# Reading a Leucine-Rich Groove: A Minibinder Against a MarR-Type Domain

One leucine lies at the heart of this site, on a helix of the target, and a cluster of the binder's side chains converges on it. The target is an HTH marR-type domain-containing protein from Actinomycetes; MarR-family proteins are typically DNA-binding transcription regulators. The binder is a 67-residue minibinder. Its structures and the changes in its binding are all computed by a model that scores predicted interfaces; none has been measured.

Target sequence: MTRDEEPEWLSQQEKETWTGLAALMLLLPGKLDAAMRPVDLTLFEYLTLSHLSEAAEHRIRMSDLAFLANGSLSRLSNVVKRFEQRGWVTRSPDPDDGRYTIAELTEAGYRLVVEAAPIHVRSVRELVLDRLTVTDQKTLARIAGKLRVVHPSMG

Starting binder: ETFYDVVERLYEEYDRDRDGRLTREEYLERFDRALAEYREENPKSIDPDEFREQYEYYRGLFIALFQ

Computed backbone of the complex, before any changes:
């Protein structure tokens, strides 16, 4: 019943692929975050507001927003509390199921997204897209699709 | 200095150690110490839940670099 229990280690090519991806995962968020400093938002704050602005009627359940912004409900709740204090977001019980909380973007919050979005777009171009050919971009989109985790409720 | 600045510094130390002078465990000890120092120096600048989530995420990535 005994088998060789050493794991099958990564090949040199597999290691280069994985460490390249891992380094991007380590470093890119901080560079994107630094780019948002002129509008006084963290990357997570910007992405939260951006996803909310794209939701129907600028309203979405907190749990769904947390998933879209790639954070826990707890982290999102703290961020939204700050947004409420600034007048950018409001919260209310979901009328269909009071166990859930709805976040809604205000007019002031929407205007902030409109101001901040071009800054974020420029940073994405500068840090990522302008470094890639059209072929590279198509390949990366295909690869990202293979690796993407889809939130069941969003389908 | 932000949480991300600390992470970048730790990655640069890892990237410079091409000869593998330090083990995974030694890098994780450096990671843990650096983030503990960051938290002590910035007690009100970061939410505890946010810190824990970011800490766990980046610690996992450092572990993965040694695979």

That central leucine is the target's Leu26. In the starting design, the binder's Tyr11 on helix 1 and Tyr58, Leu61, Phe62 and Leu65 on helix 3 all pack against it. Around this greasy center lie charged partners: the target's Lys31 faces the binder's Glu8, and its Arg75 faces Glu50. Each variant below is compared with the template, the best design so far. Try to answer each question before reading on.

## Helix 3 over Trp18 and Leu26

Gain, loss or neutral: how would you label the Ala64→Ser variant for binding? Gain, by prediction, and Ser64 enters the template. Position 64 lies near the end of helix 3, against the target's Trp18. Ala64 packs there and hydrogen-bonds through its backbone; Ser64 still packs, and its side chain now makes the hydrogen bond. A small polar group probably suits this spot.

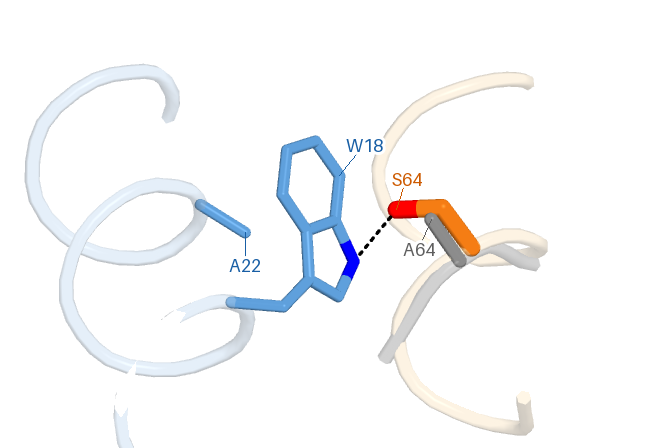
Gray marks the old Ala64, orange the new Ser64, and blue the target's Trp18 and Ala22. The close-ups each come from a single predicted structure, whose polar contacts are dashed; a bond that most other predictions lack is treated as absent in the text.

Is the combination of Leu61→Phe, Phe62→Tyr and Gln67→Glu harmful or helpful? Harmful, the model predicts, so the template stands. Phe61 keeps Leu61's packing on the target's Met25 and Leu26 and adds Trp18. However, Tyr62 only grazes Leu26, where Phe62 packed firmly, and the binder's Tyr11 loses its Leu26 contact. Residue 67 touches the target only lightly either way. The polar hydroxyl at 62 may fit poorly beside leucine, but the three substitutions can't be separated.

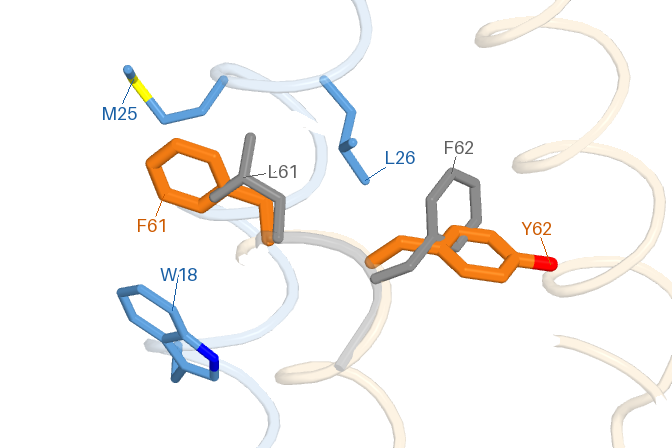
Leu61→Phe and Phe62→Tyr are shown beside the target's Trp18, Met25 and Leu26.

Should you expect Gln54→Leu with Tyr58→Phe to leave binding intact, or change it? Change it for the better, according to the prediction; both join the template. On helix 3, residue 54 grazes the target's Arg75 before and after. Phe58 packs on Leu26 just as Tyr58 did, while the binder's Asp47 gains a salt bridge with the target's Arg82. Losing a hydroxyl beside leucine may help, though the pair shares the credit.

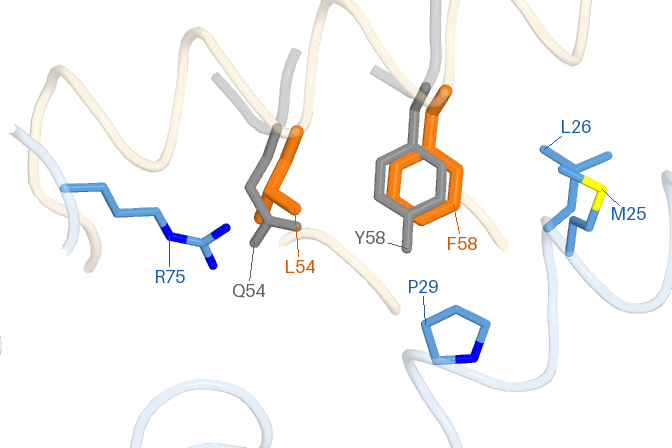
Tyr58→Phe and Gln54→Leu are shown with the target's Met25, Leu26, Pro29 and Arg75.

How would you label Glu50→Gln, Phe58→Leu and Phe62→Tyr together: gain, loss or neutral? Loss, and a large one by prediction; the template is unchanged. In it, Glu50 packs on and forms a salt bridge with the target's Arg75, while Phe58 and Phe62 pack on Leu26. The model gives no reliable placement for the variant, so its new contacts can't be read. Gln50 lacks the charge to pair with arginine, a plausible contributor, but no single substitution can be blamed.

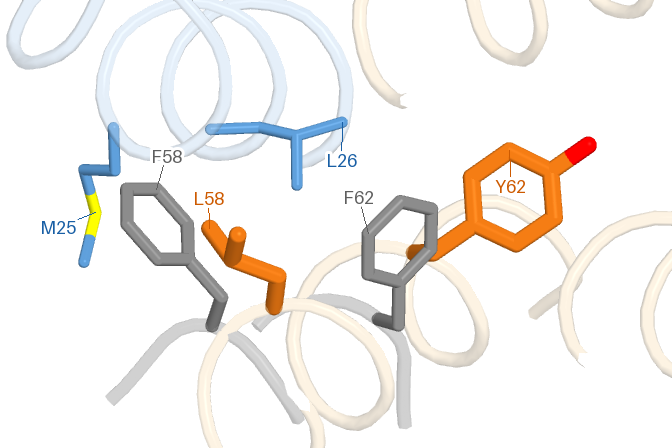
Phe58→Leu and Phe62→Tyr are shown near the target's Met25 and Leu26.

## The charged rim and the Trp18 end

Is Glu50→Asp with Ser64→Tyr harmful or helpful? Harmful, and severely so in the prediction; neither is kept. Asp50 retains both the packing and the salt bridge with the target's Arg75. Tyr64 still packs on Trp18 but loses Ser64's hydrogen bond, and the binder's Glu53 loses its own salt bridge with Arg75. Tyrosine's bulk may be too much at 64, though the paired design leaves that open.

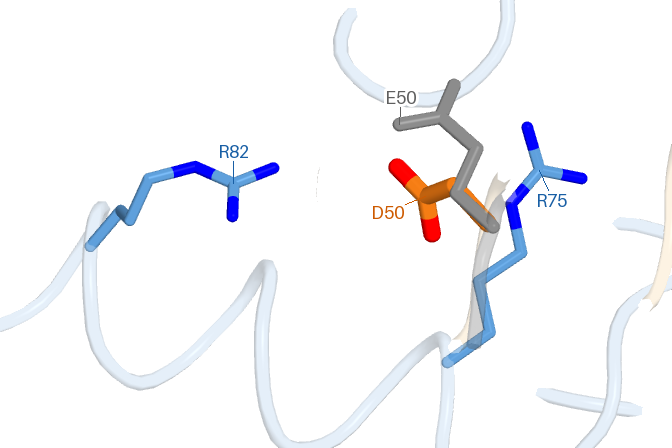
Glu50→Asp is shown with the target's Arg75 and Arg82.

Would Val7→Thr, Glu8→Lys and Ser64→Val leave binding intact, or change it? Change it, much for the worse, the model expects, and the template holds. On helix 1, Val7 lightly touches the target's Leu26, while Glu8 packs on Leu27 and pairs with Lys31; Ser64 holds Trp18. The variant has no dependable pose. Lys8 would put a positive charge where a positive lysine waits, a likely problem, but one that can't be isolated here.

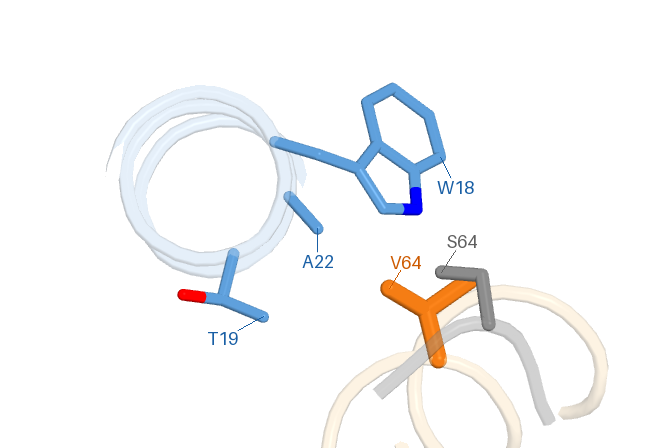
Ser64→Val is shown beside the target's Trp18, Thr19 and Ala22.

## From Pro29 across to the Ser72 loop

What label fits Tyr4→Ala: gain, loss or neutral? Loss, predicted to be large, so Tyr4 stays. Near the start of helix 1, Tyr4 packs on the target's Pro29, Gly30 and Asp33. With alanine there, the model no longer settles on a trustworthy pose. This substitution stands alone, and the likely reason is simple: alanine is too small to replace the tyrosine's broad contact surface.

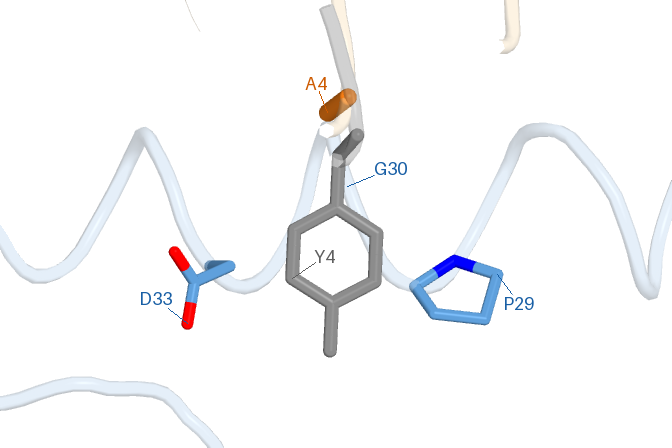
Tyr4→Ala is shown with the target's Pro29, Gly30 and Asp33.

Is Leu61→Val harmful or helpful? Helpful, in the model's estimate, and Val61 enters the template. Leu61, on helix 3, packs on the target's Met25 and Leu26; Val61 keeps both and adds Ala22. Nearby, the binder's Val7 now packs on Leu26 and Phe58 on Pro29. A slightly smaller side chain may let its neighbors settle closer.

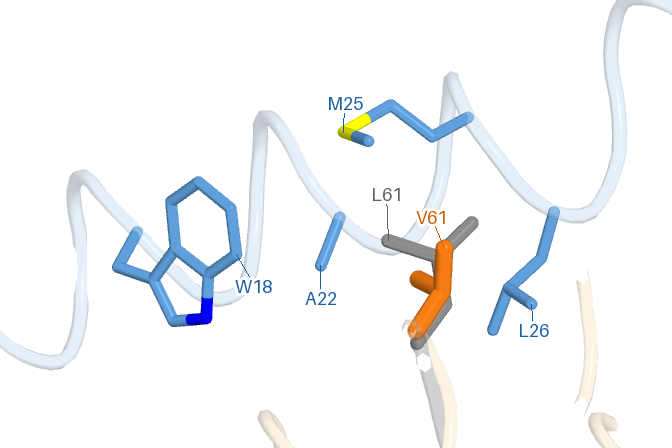
Leu61→Val is shown among the target's Trp18, Ala22, Met25 and Leu26.

Should Glu8→Gln with Glu53→Ala leave binding intact, or change it? Change it, far for the worse by prediction; both glutamates remain. Gln8 still packs on the target's Leu27 but loses the salt bridge to Lys31. Glu53, on helix 3, hydrogen-bonds to Ser72, including its backbone, and pairs with Arg75; Ala53 has no steady contact. The binder's Asp47 also loses its salt bridge with Arg82, and Asp49 trades a hydrogen bond to Asn78 for packing on Ser74. Lost charge pairing probably matters, but the two positions share the blame.

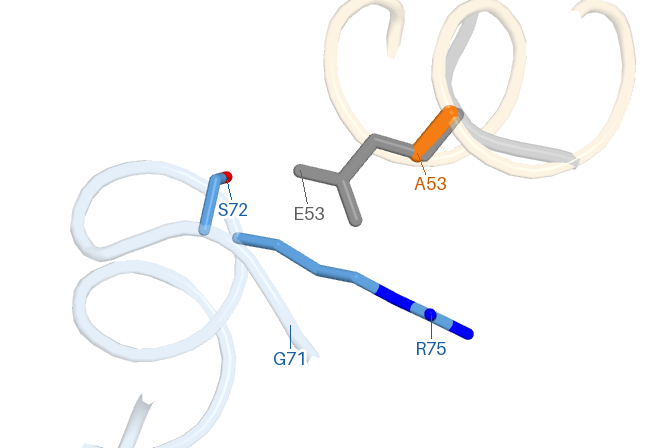
Glu53→Ala is shown by the target's Gly71, Ser72 and Arg75.

## The greasy center at Leu26 and Leu27

Gain, loss or neutral for Tyr11→Val? Loss, the prediction says, and Tyr11 is retained. In the middle of the interface on helix 1, Tyr11 packs on the target's Ala23, Leu26 and Leu27. Val11 keeps the two leucines but not Ala23. Elsewhere, the binder's Leu65 gains packing on Leu26, while Asp47 gains packing on Asn78 but loses its Arg82 salt bridge. Valine probably covers too little surface.

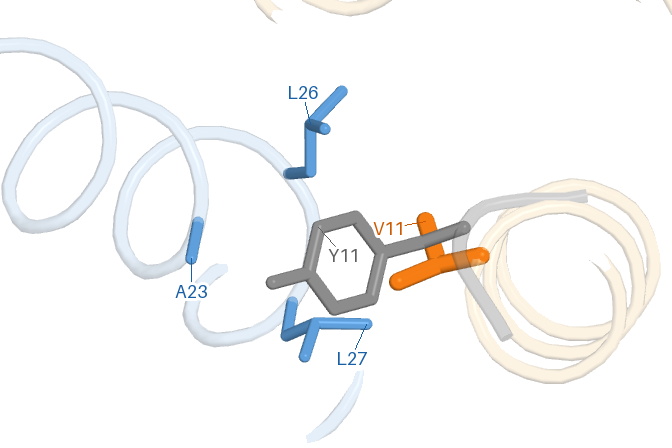
Tyr11→Val is shown against the target's Ala23, Leu26 and Leu27.

Is Tyr11→Phe, then, harmful or helpful? Harmful, with a large predicted drop; Tyr11 stays again. Phe11 preserves the packing on all three target residues, and the only listed loss is the binder's Val7 packing on Leu26. Those contacts don't account for so big a fall. The missing hydroxyl is the obvious suspect, but its role isn't visible.

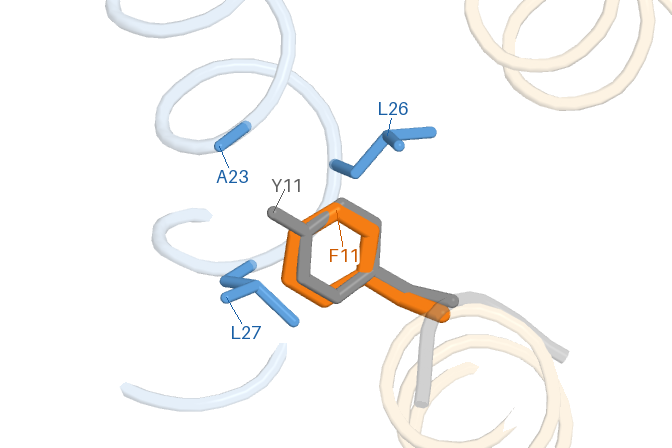
Tyr11→Phe is shown with the target's Ala23, Leu26 and Leu27.

Does Phe58→Leu leave binding intact, or change it? Change it, much for the worse, as modelled, so Phe58 remains. Leu58 still packs on the target's Leu26 but gives up Pro29. Two of the binder's salt bridges also vanish: Asp47 with Arg82 and Glu53 with Arg75. The aromatic ring likely offers a surface that leucine can't match.

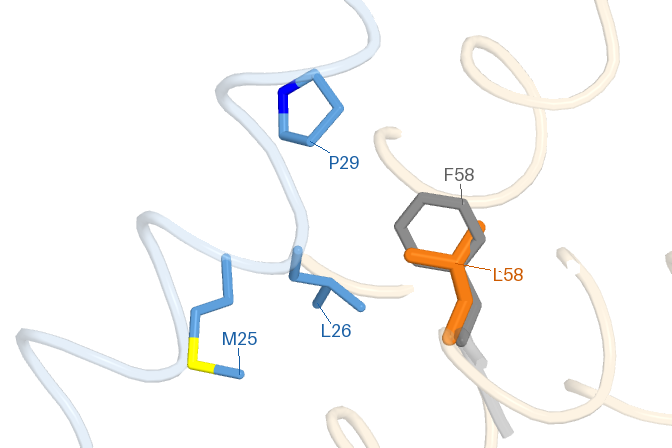
Phe58→Leu is shown with the target's Met25, Leu26 and Pro29.

How would you label Leu65→Gln: gain, loss or neutral? Loss, and a large one in the prediction; Leu65 is kept. Near the end of helix 3, Leu65 packs on the target's Thr19. Gln65 packs on Leu26 instead, and the binder's Val7 loses its own packing there. A polar amide is probably a poor companion for leucine.

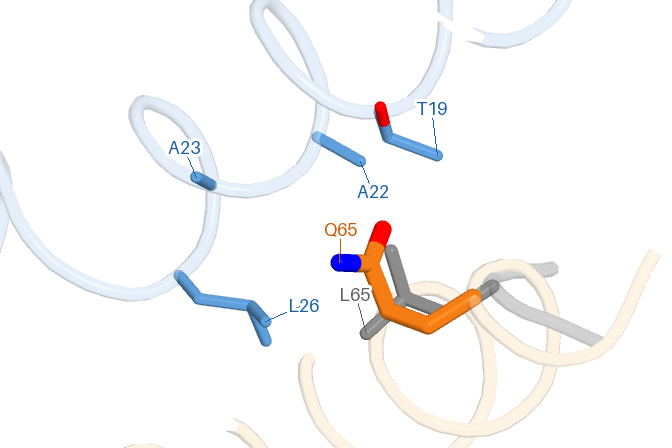
Leu65→Gln is shown near the target's Thr19, Ala22, Ala23 and Leu26.

## The Ser72 loop and the outlying positions

Is Glu53→Ser harmful or helpful? Harmful, and strongly so by prediction, leaving Glu53 in place. Glu53 hydrogen-bonds to the target's Ser72 and pairs with Arg75; Ser53 merely brushes both. Here position 53 changes alone. Serine is short and uncharged, which probably explains the loss.

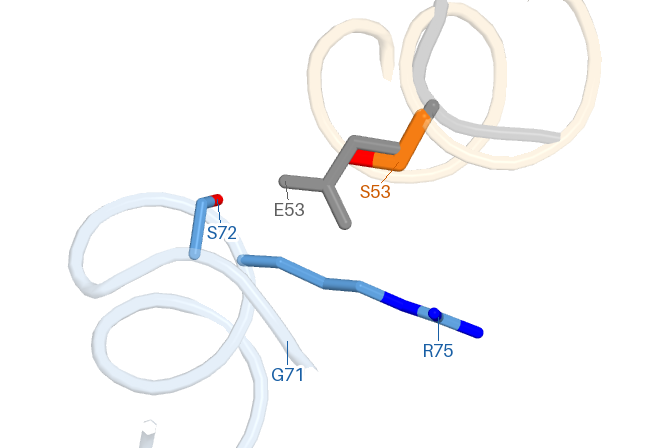
Glu53→Ser is shown with the target's Gly71, Ser72 and Arg75.

Should Pro48→Glu, Asp49→Ala and Glu53→Asp together leave binding intact, or change it? Change it for the better, the model predicts, and all three join the template. Residue 48 has no steady target contact before or after. Ala49 gives up hydrogen bonds to the target's Ser74 and Asn78 but packs on Ser74 and Arg75. Asp53 keeps the Ser72 hydrogen bonds and loses the Arg75 salt bridge. Elsewhere, the binder's Asp47 gains packing on Asn78 and Phe62 loses Leu26. Keeping an acid at 53 may be what makes that exchange tolerable, but the gain belongs to the trio.

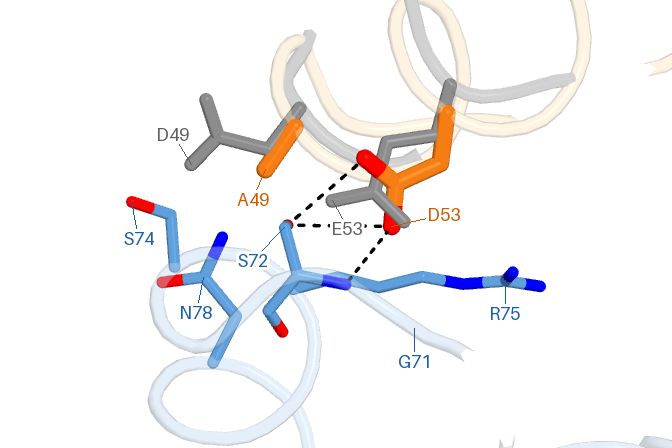
Glu53→Asp and Asp49→Ala are shown with the target's Gly71, Ser72, Ser74, Arg75 and Asn78.

What label suits Arg30→Ile: gain, loss or neutral? Loss, predicted to be large; Arg30 stays. This helix 2 residue has no steady contact with the target, and the variant yields no reliable pose. The contacts therefore can't explain the result, and any effect is presumably indirect.

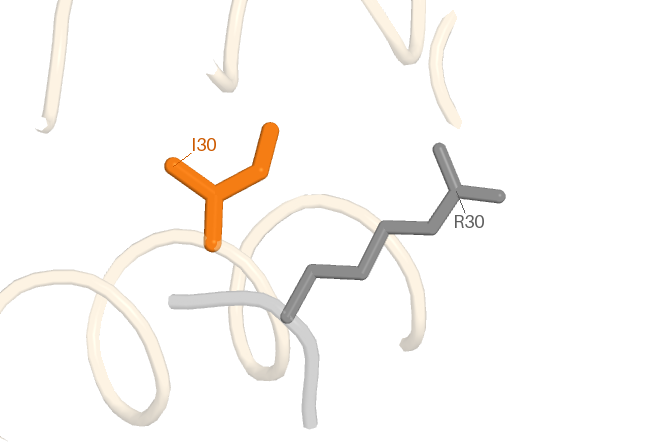
Arg30→Ile is laid onto the earlier design's pose, with no target residue close enough to be drawn.

Is Tyr57→Phe harmful or helpful? Neither, apparently: predicted binding is about the same, and the template keeps Tyr57. On helix 3, Tyr57 packs on the target's Met25 and hydrogen-bonds to its backbone. Phe57 keeps only the packing, so that hydrogen bond probably adds little overall.

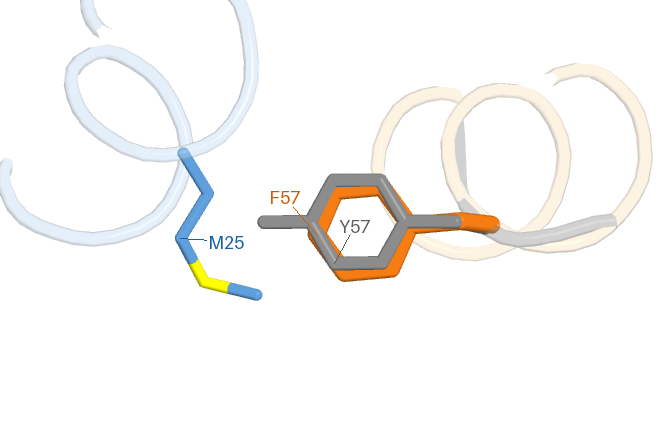
Tyr57→Phe is shown beside the target's Met25.

The best design is thus the template carrying Pro48→Glu, Asp49→Ala, Glu53→Asp, Gln54→Leu, Tyr58→Phe, Leu61→Val and Ala64→Ser. Its predicted binding is far better than the starting design's.

Final binder: ETFYDVVERLYEEYDRDRDGRLTREEYLERFDRALAEYREENPKSIDEAEFRDLYEYFRGVFISLFQ

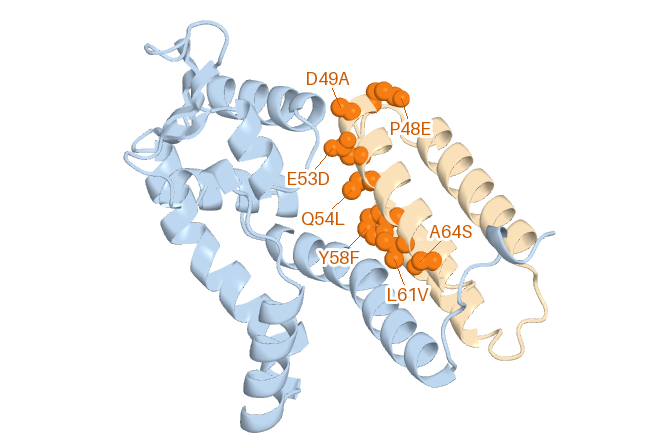
The whole final complex has the target in pale blue, the binder in pale orange, and the side chains that differ from the start as orange spheres.

## What this target wants from a binder

The predictions favor a snug, greasy center. Around the target's Leu26, that means tyrosine at binder position 11, phenylalanine at 58, valine at 61 and leucine at 65. Tyr4 extends the contact to Pro29, and cutting it back to alanine is costly. At 57, tyrosine and phenylalanine look interchangeable.

At the rim, acids suit the target's positive charges: Glu8 opposite Lys31 and Glu50 opposite Arg75, though neither position was tested alone. Position 53 needs an acid that reaches Ser72. Serine fails there by itself, while aspartate succeeds only in company. Serine fits at 64, beside Trp18; valine and tyrosine there appear only in losing combinations.

The predictions advise against trimming the aromatics at 4, 11 and 58, placing a polar amide at 65, or removing the acid at 53. They also advise leaving Arg30 alone, for reasons the contacts don't reveal.